# Fitting a helical minibinder to ribosomal RNA large subunit methyltransferase E

This site on ribosomal RNA large subunit methyltransferase E poses a mixed chemical problem. Aromatic and aliphatic side chains lie among lysines, arginines and glutamates, so a binder has to cover a greasy surface while accommodating the charges around it.

Target sequence: MAYQPKDAFYRKAKREGYRSRAAYKLLELNRRFRVIKPGDRVVDLGAAPGGWLQVAAELAGPKGKVVGVDLQLITPFREPNLIVLQGDITTEECIEKIREALAAPANCVLSDVSPRLTGIRDADISRSIELARMALKAACSLLAPGGNFLVKIFMSEELGAFSAGIKERFRSVDRTRPEATRKGSSEIYLCARSYRGPQAGR

Starting binder sequence: QRFTRAELDAIEERLQRRGSRLWRRFKRLKARRARAGGEEADRLSEEIERVLIQIYLVLFAFEALQEAREAQ

The predicted pose of the binder on its target:
């Protein structure tokens, strides 16, 4: 017997892409830190399967633009201001495709990428830091001065060094962490605001 | 506490009604924003954000409801 809800709110919302816990996390982070504003050009690095993209497009609004990029294919969205690309963000070719799609420097770069967990704490932490460093490098290649960078990373002893690197490039960095931090590595978000611009004047 | 099938059906019906009202408001606000400019468009964007948060909370409640049905 079919037990699916009638074709109503739930089914319609899912068809239009409104379904992900990851997407809600971006709404909560933006309410607190305001990394995306109406009119912004936003890039989502490692965007598959696309949970943040729909929300980013709504936050940026119709005058804004959102570009999502991932090694994996993302099903295109109907929104005309939401573009998806397949590519490797460590390559200049991919960065140039993103620039072309945006047609201007980004106001905000997002990265909600987690490593594929092995269960081996040190390996998972190391991969998380590597992904965050790749995202930071891409962000610095894409952001306009004054732009924002939001990145997920696992809590570790290397967080201080990574945050210091962010402070060299952005005027401020804020972080969130769980109230109870006695576990080993746990995910946190760093919100870096007001990009200083290319290295010409630290 | 476990719920009967009838109770779960009633909860689902309430979620559908709440979700439908939120969804209609969401669509109306987006249409108004498309016609608005300046400060009105910015104000509407803030309201849209608040409504979208509520939409996701209803979607999470649906997910919890489906998990409860499967646990029965």
């Amino acid at each position: 017997m079919a037990y699916q809800p009638k074709d109503a709110f739930y089914r319609k919302a899912k068809r239009e892409g409104y379904r992900s816990r990851a997407a809600y996390k971006l709404l909560e982070l933006n309410r607190r830190f305001r990394v995306i504003k109406p009119g912004d050009r936003v890039v989502d690095l490692g965007a598959a399967p696309g949970g943040w993209l729909q929300v980013a497009a709504e936050l940026a609004g119709p005058k804004g633009k959102v570009v999502g990029v991932d090694l994996q294919l993302i099903t295109p969205f109907r929104e005309p201001n939401l573009i998806v690309l397949q590519g490797d963000i460590t390559t200049e070719e991919c960065i140039e495709k993103i620039r072309e799609a945006l047609a201007a420097p980004a106001n905000c770069v997002l990265s909600d990428v987690s490593p594929r967990l092995t269960g081996i704490r040190d390996a998972d932490i190391s991969r998380s830091i590597e992904l965050a460093r790749m995202a930071l490098k891409a962000a610095c290649s894409l952001l306009a001065p004054g732009g924002n960078f939001l990145v997920k990373i696992f809590m570790s002893e290397e967080l201080g060094a990574f945050s210091a690197g962010i402070k060299e490039r952005f005027r401020s960095v804020d972080r969130t962490r769980p109230e109870a931090t006695r576990k080993g590595s746990s995910e946190i978000y760093l919100c870096a605001r007001s990009y200083r611009g290319p290295q010409a004047g630290r | 506490q476990r719920f009967t099938r009838a109770e779960l059906d009633a909860i689902e019906e309430r979620l559908q009604r709440r979700g439908s009202r939120l969804w209609r408001r969401f669509k109306r606000l987006k249409a108004r924003r498309a016609r608005a400019g300046g400060e009105e468009a910015d104000r509407l964007s803030e309201e849209i954000e608040r409504v979208l948060i509520q939409i996701y909370l209803v979607l999470f409640a649906f997910e919890a409801l489906q998990e409860a049905r499967e646990a029965q």

Every structure here is modelled rather than measured, and each effect on binding is a judgement drawn from how a structure predictor rates the interface.

The binder starts with two helices against the target. Its second helix lays L52, I53, I55, Y56, V58, L59, F60 and F62 across a surface formed by target F9, Y10, Y18, Y24 and L27. Its first helix adds W23 and reaches target E16 and E58 with basic side chains. Each variant is made from, and compared with, the best design so far, called the parent.

## The second helix and its neighbours

L52R is predicted to be severely damaging. In the parent, the leucine rests against target Y18, L27 and E58, whereas the arginine variant has no reliable pose. Although E58 could offer a countercharge, the likely difficulty is fitting a long, charged side chain between a ring and a leucine.

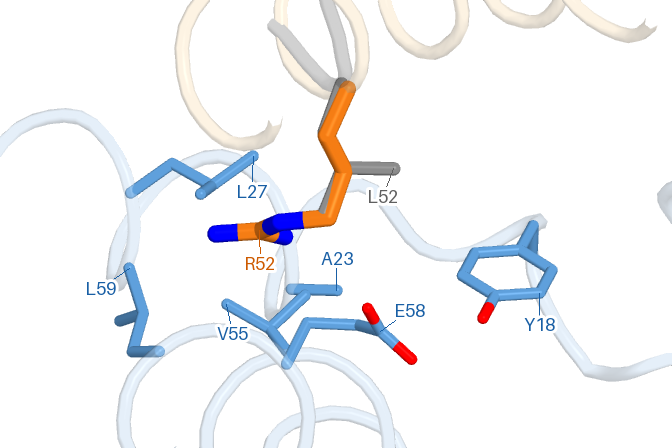
L52R laid onto the parent's pose near target Y18, L27 and E58, with the old side chain gray, the new one orange and target residues blue. Dashes in these pictures mark polar contacts in a single prediction; the discussion ignores those that don't recur across predictions.

E49R also underperforms by a wide margin in silico. The glutamate forms a salt bridge with target R34 and touches target L59; with arginine, the model cannot place the binder confidently. Reversing the charge beside target R31 and R34 plausibly turns attraction into repulsion.

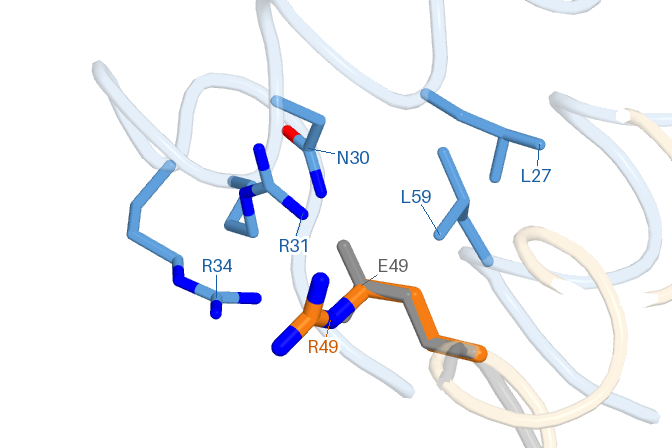
E49R laid onto the parent's pose, with target N30, R31, R34 and L59.

Together, I55F and F62L make the design much less likely to bind, by the model. Binder I55 leans on target F9, and F62 on both F9 and Y10. The variant yields no dependable pose, and this pair alone cannot show which mutation is responsible.

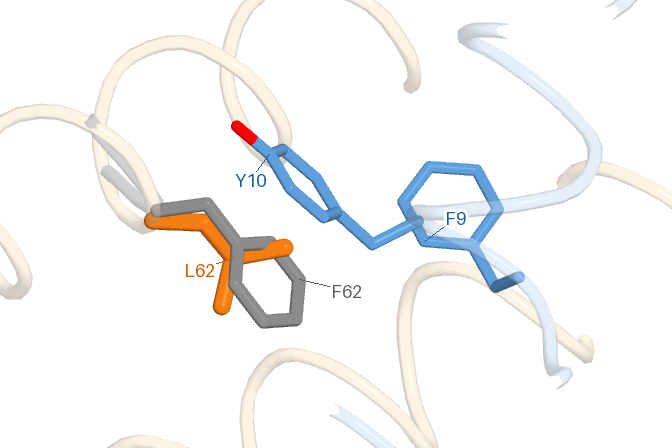
F62L laid onto the parent's pose beside target F9 and Y10.

K30R with F62L outperforms the parent in silico, and both mutations carry forward. R30 keeps the lysine's salt bridge to target E58, while L62 covers target F9 and Y10 as the phenylalanine did. Elsewhere, binder Q16 gains a hydrogen bond to the backbone of target Y10, and binder E63 picks up that ring and a salt bridge to target K14. A smaller residue at 62 may let this end settle, though the credit belongs to the pair. The result also casts suspicion on I55F in the previous variant.

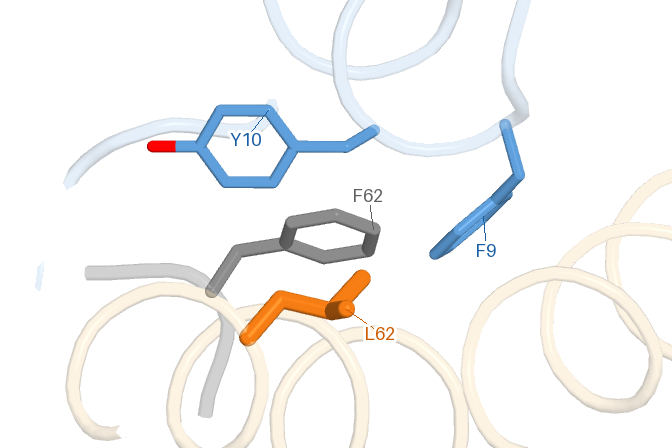
F62L against target F9 and Y10.

The model finds L52W far less likely to bind. The tryptophan meets target G17 and Y18, giving up the leucine's contacts with L27 and E58, and the binder shifts. New contacts appear, including a salt bridge from binder D42 to target R34, but W23 leaves target Y18 and Q16 loses its bond to target Y10. As with arginine, the replacement seems too large for the space leucine occupies.

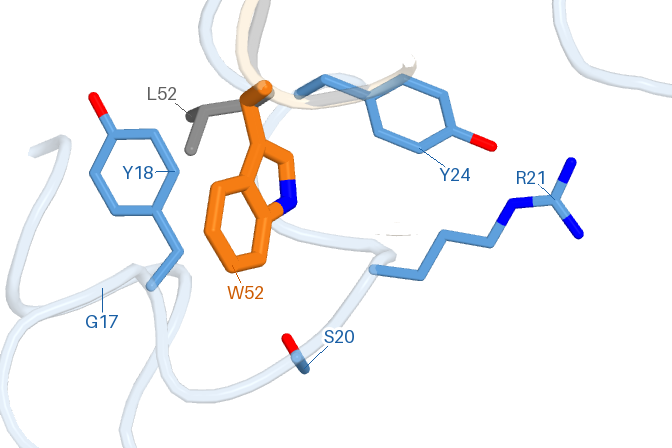
L52W near target G17 and Y18, with the old binder laid onto the new pose.

## The rim and the first helix

E63D is predicted to be tolerated, with no real gain, so the parent keeps E63. The shorter aspartate loses the salt bridge to target K14 but stays against Y10 and now hydrogen-bonds to it. One polar interaction may simply compensate for the other.

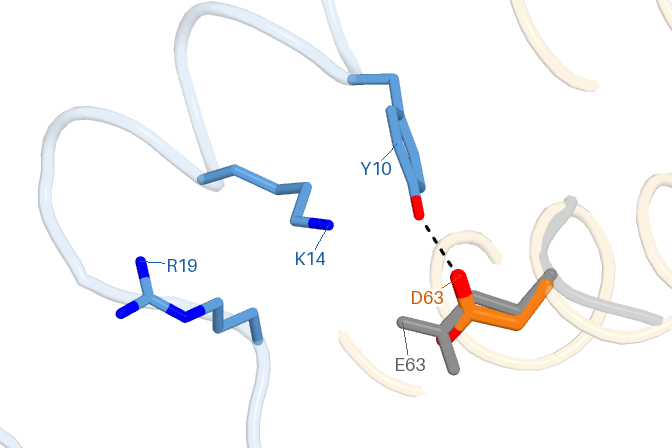
E63D with target Y10, K14 and R19.

G38V performs about the same as the parent in silico and is not kept. This binder loop position only grazes target K63 with either residue, which probably leaves the added side chain little to do.

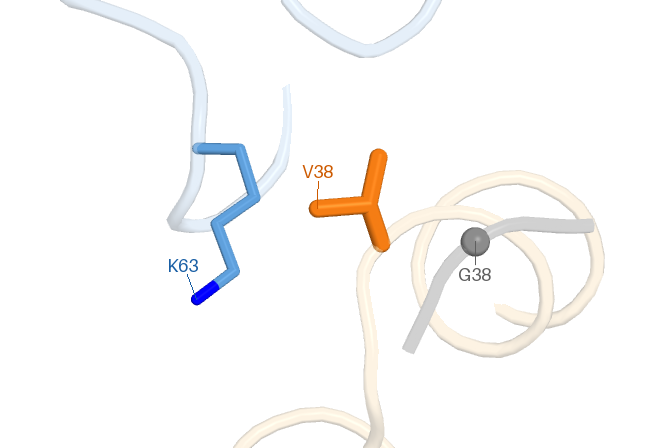
G38V near target K63.

The combination of W23I and R33N is predicted to be highly damaging. The broad tryptophan ring spans target F9, K12, A13, E16 and Y18, of which isoleucine reaches only F9. N33 still touches target P62 but loses the arginine's salt bridge and backbone hydrogen bond to target E58. The link from binder E63 to target K14 also goes, as does D42's contact with target P38. Both mutations strip away interactions, and their costs cannot be separated.

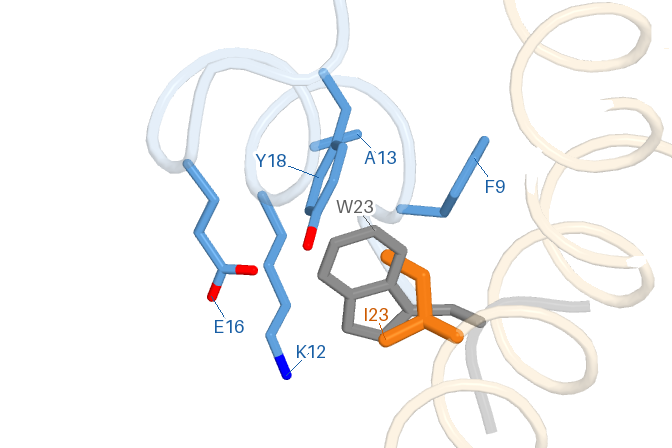
W23I with target F9, K12, A13, E16 and Y18.

## Around target L27, R31 and R34

E49N is more likely to bind, by the model, and becomes the parent. The asparagine gives up the salt bridge to target R34, retains a hydrogen bond to N30 and contact with target L59, and adds contact with R31 and a hydrogen bond to the backbone of L27. Binder E46 takes over the pairing with R34. A few other contacts change, including the loss of L52's touch on target E58. A short, neutral amide apparently suits this spot better than either longer, charged residue, since it can donate a hydrogen bond to the backbone while a neighbour handles the charge.

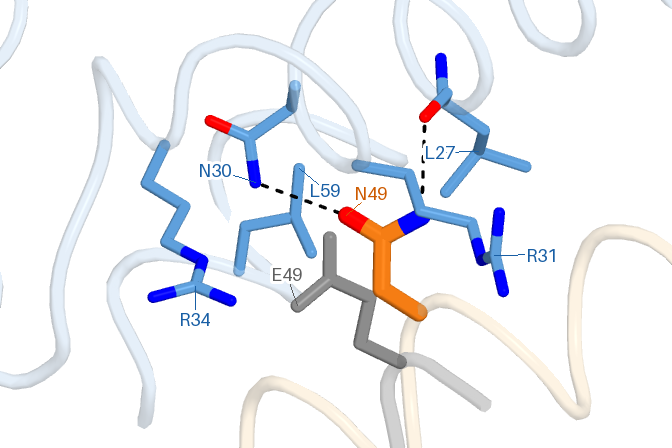
E49N among target L27, N30, R31, R34 and L59.

I53R falls far below the parent in silico. The isoleucine nestles against target Y24, L27 and R31, and no trustworthy pose emerges once it is replaced. Arginine would bring a positive charge into a largely nonpolar contact, close to another arginine, which may explain the result.

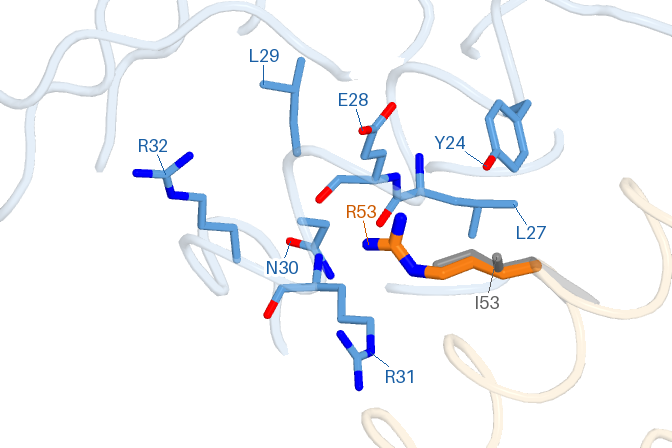
I53R laid onto the parent's pose, with target Y24, L27 and R31.

I48L is predicted to be strongly damaging, although both isomers merely brush target E58. Binder N49 loses its bond to the backbone of target L27 and A41 leaves target P38, while Q16 leaves target D7 and gains a bond to the F9 backbone. The direct contacts do not explain so large an effect; altered packing within the binder is one possibility.

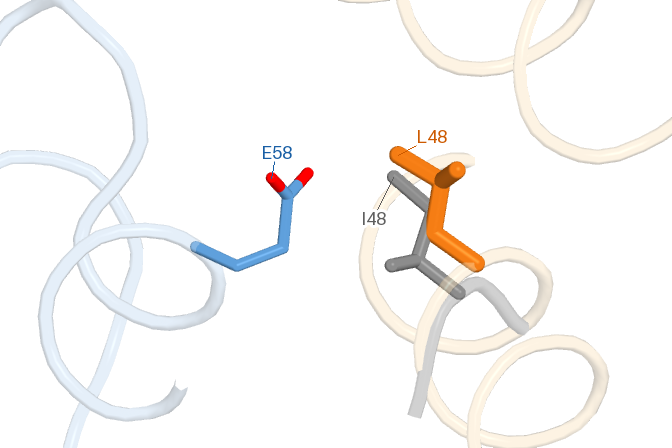
I48L beside target E58.

## Along the target's aromatic face and basic edge

With Y56R and L62M, the design is far less likely to bind, by the model. The parent's tyrosine sits among target Y18, A23, Y24 and L27, and L62 covers F9 and Y10. The variant has no convincing pose. Exchanging a central ring for a charge looks the more disruptive step, but neither mutation is tested alone.

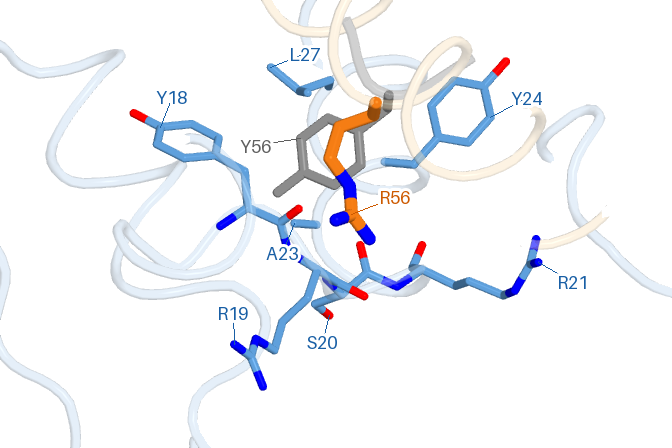
Y56R laid onto the parent's pose, with target Y18, A23, Y24 and L27.

E46D is predicted to be advantageous and is carried forward. Aspartate preserves the salt bridge to target R34 without the glutamate's additional packing against it. A shorter acid may hold the pairing with less flexibility, but the contacts alone do not account for the gain.

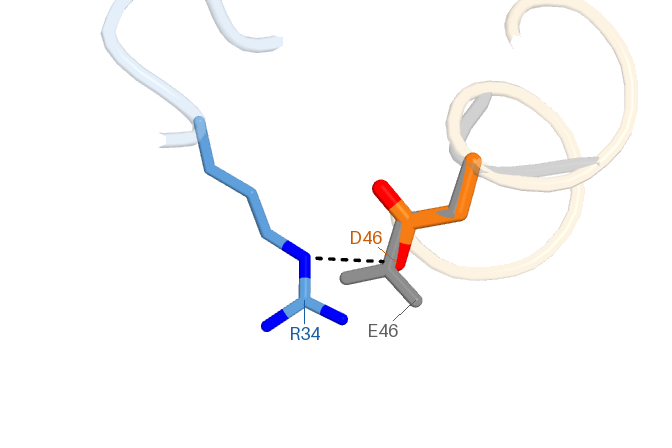
E46D beside target R34.

L57F with F60W underperforms in silico. The larger side chains meet the same partners as before: target Y24 for position 57, and R21 and Y24 for position 60. Binder Y56 gains a hydrogen bond to the backbone of target R19 but loses contact with A23, and binder E63 gains a hydrogen bond to target Y10. The extra bulk reaches nothing new and may nudge the helix, though neither mutation can be blamed individually.

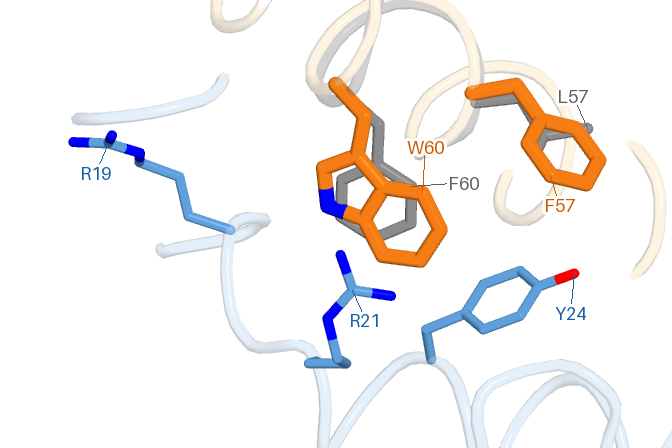
L57F and F60W with target R19, R21 and Y24.

L62F, which restores the starting residue, is predicted to be very damaging. Either side chain contacts target F9 and Y10, while farther off binder R30 trades its hydrogen bond to target Y18 for packing against E58. This single mutation isolates a preference for leucine in the current parent. The contacts leave the reason unclear, though a rigid ring may fit less easily against the two target rings.

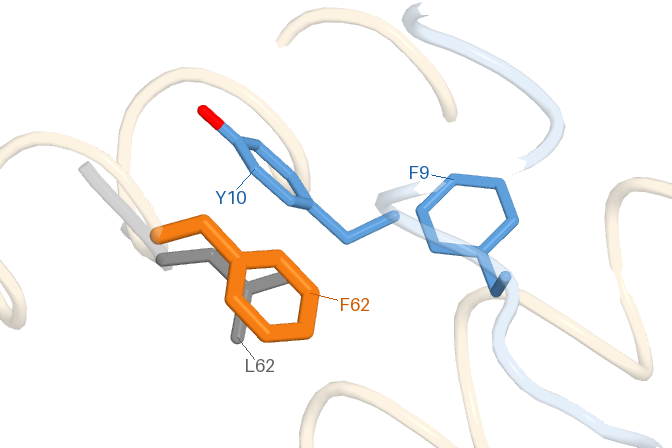
L62F against target F9 and Y10.

I48H with I55F underperforms heavily in silico. In the parent, I48 skims target E58 and I55 rests on target F9; the variant cannot be positioned with confidence. Both variants containing I55F fare badly, consistent with crowding at F9, but position 48 is itself sensitive, so the cause remains unresolved.

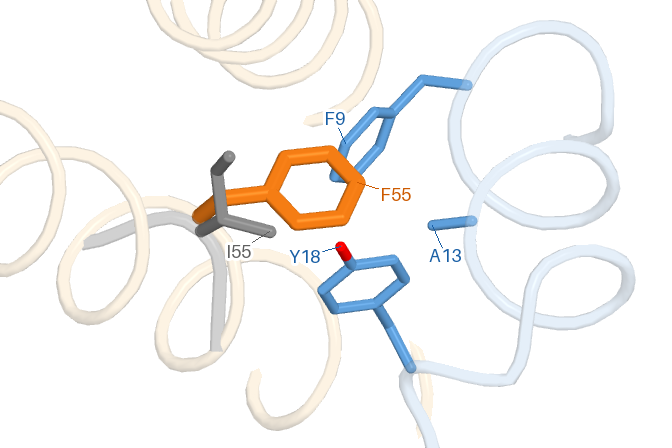
I55F laid onto the parent's pose, with target F9, A13 and Y18.

## What this target asks of a binder

The best design carries K30R, E46D, E49N and F62L. It has a confidently modelled interface and is predicted to be far more likely to bind than the starting design.

Final binder sequence: QRFTRAELDAIEERLQRRGSRLWRRFKRLRARRARAGGEEADRLSDEINRVLIQIYLVLFALEALQEAREAQ

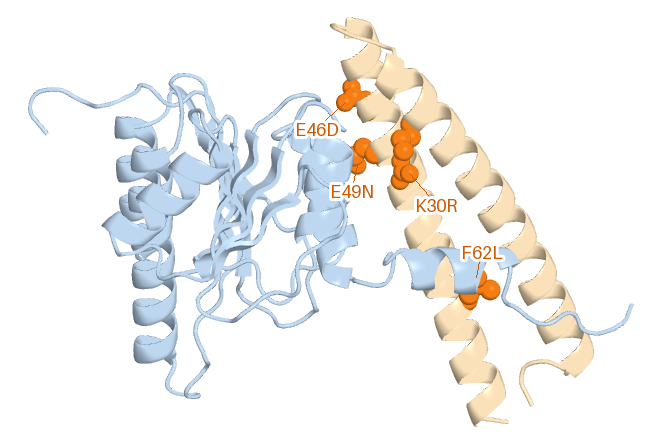
The final complex, with the target pale blue, the binder pale orange and the side chains that differ from the start as orange spheres.

The predictions favor a closely fitted hydrophobic core. Binder L52, I53 and Y56 cover the region of target Y18, Y24 and L27, while W23, I55, L59 and L62 gather around target F9. Leucine is preferred to arginine or tryptophan at 52 and to phenylalanine at 62, and isoleucine is preferred to arginine at 53. Support for the ring at 23, the ring at 56 and isoleucine at 55 comes from paired mutations and is less certain.

Around that core, the predictions favor a short amide at 49 for target N30 and the L27 backbone, and a short acid at 46 for target R34. The best design also faces target E58 with arginines at 30 and 33, although neither is tested alone. Position 63 accepts either acid, and loop position 38 accepts glycine or valine. The changes to avoid, by the model, are positive charge in the core or at 49, extra aromatic bulk along the second helix, and replacement of I48, which matters despite its slight contact with the target.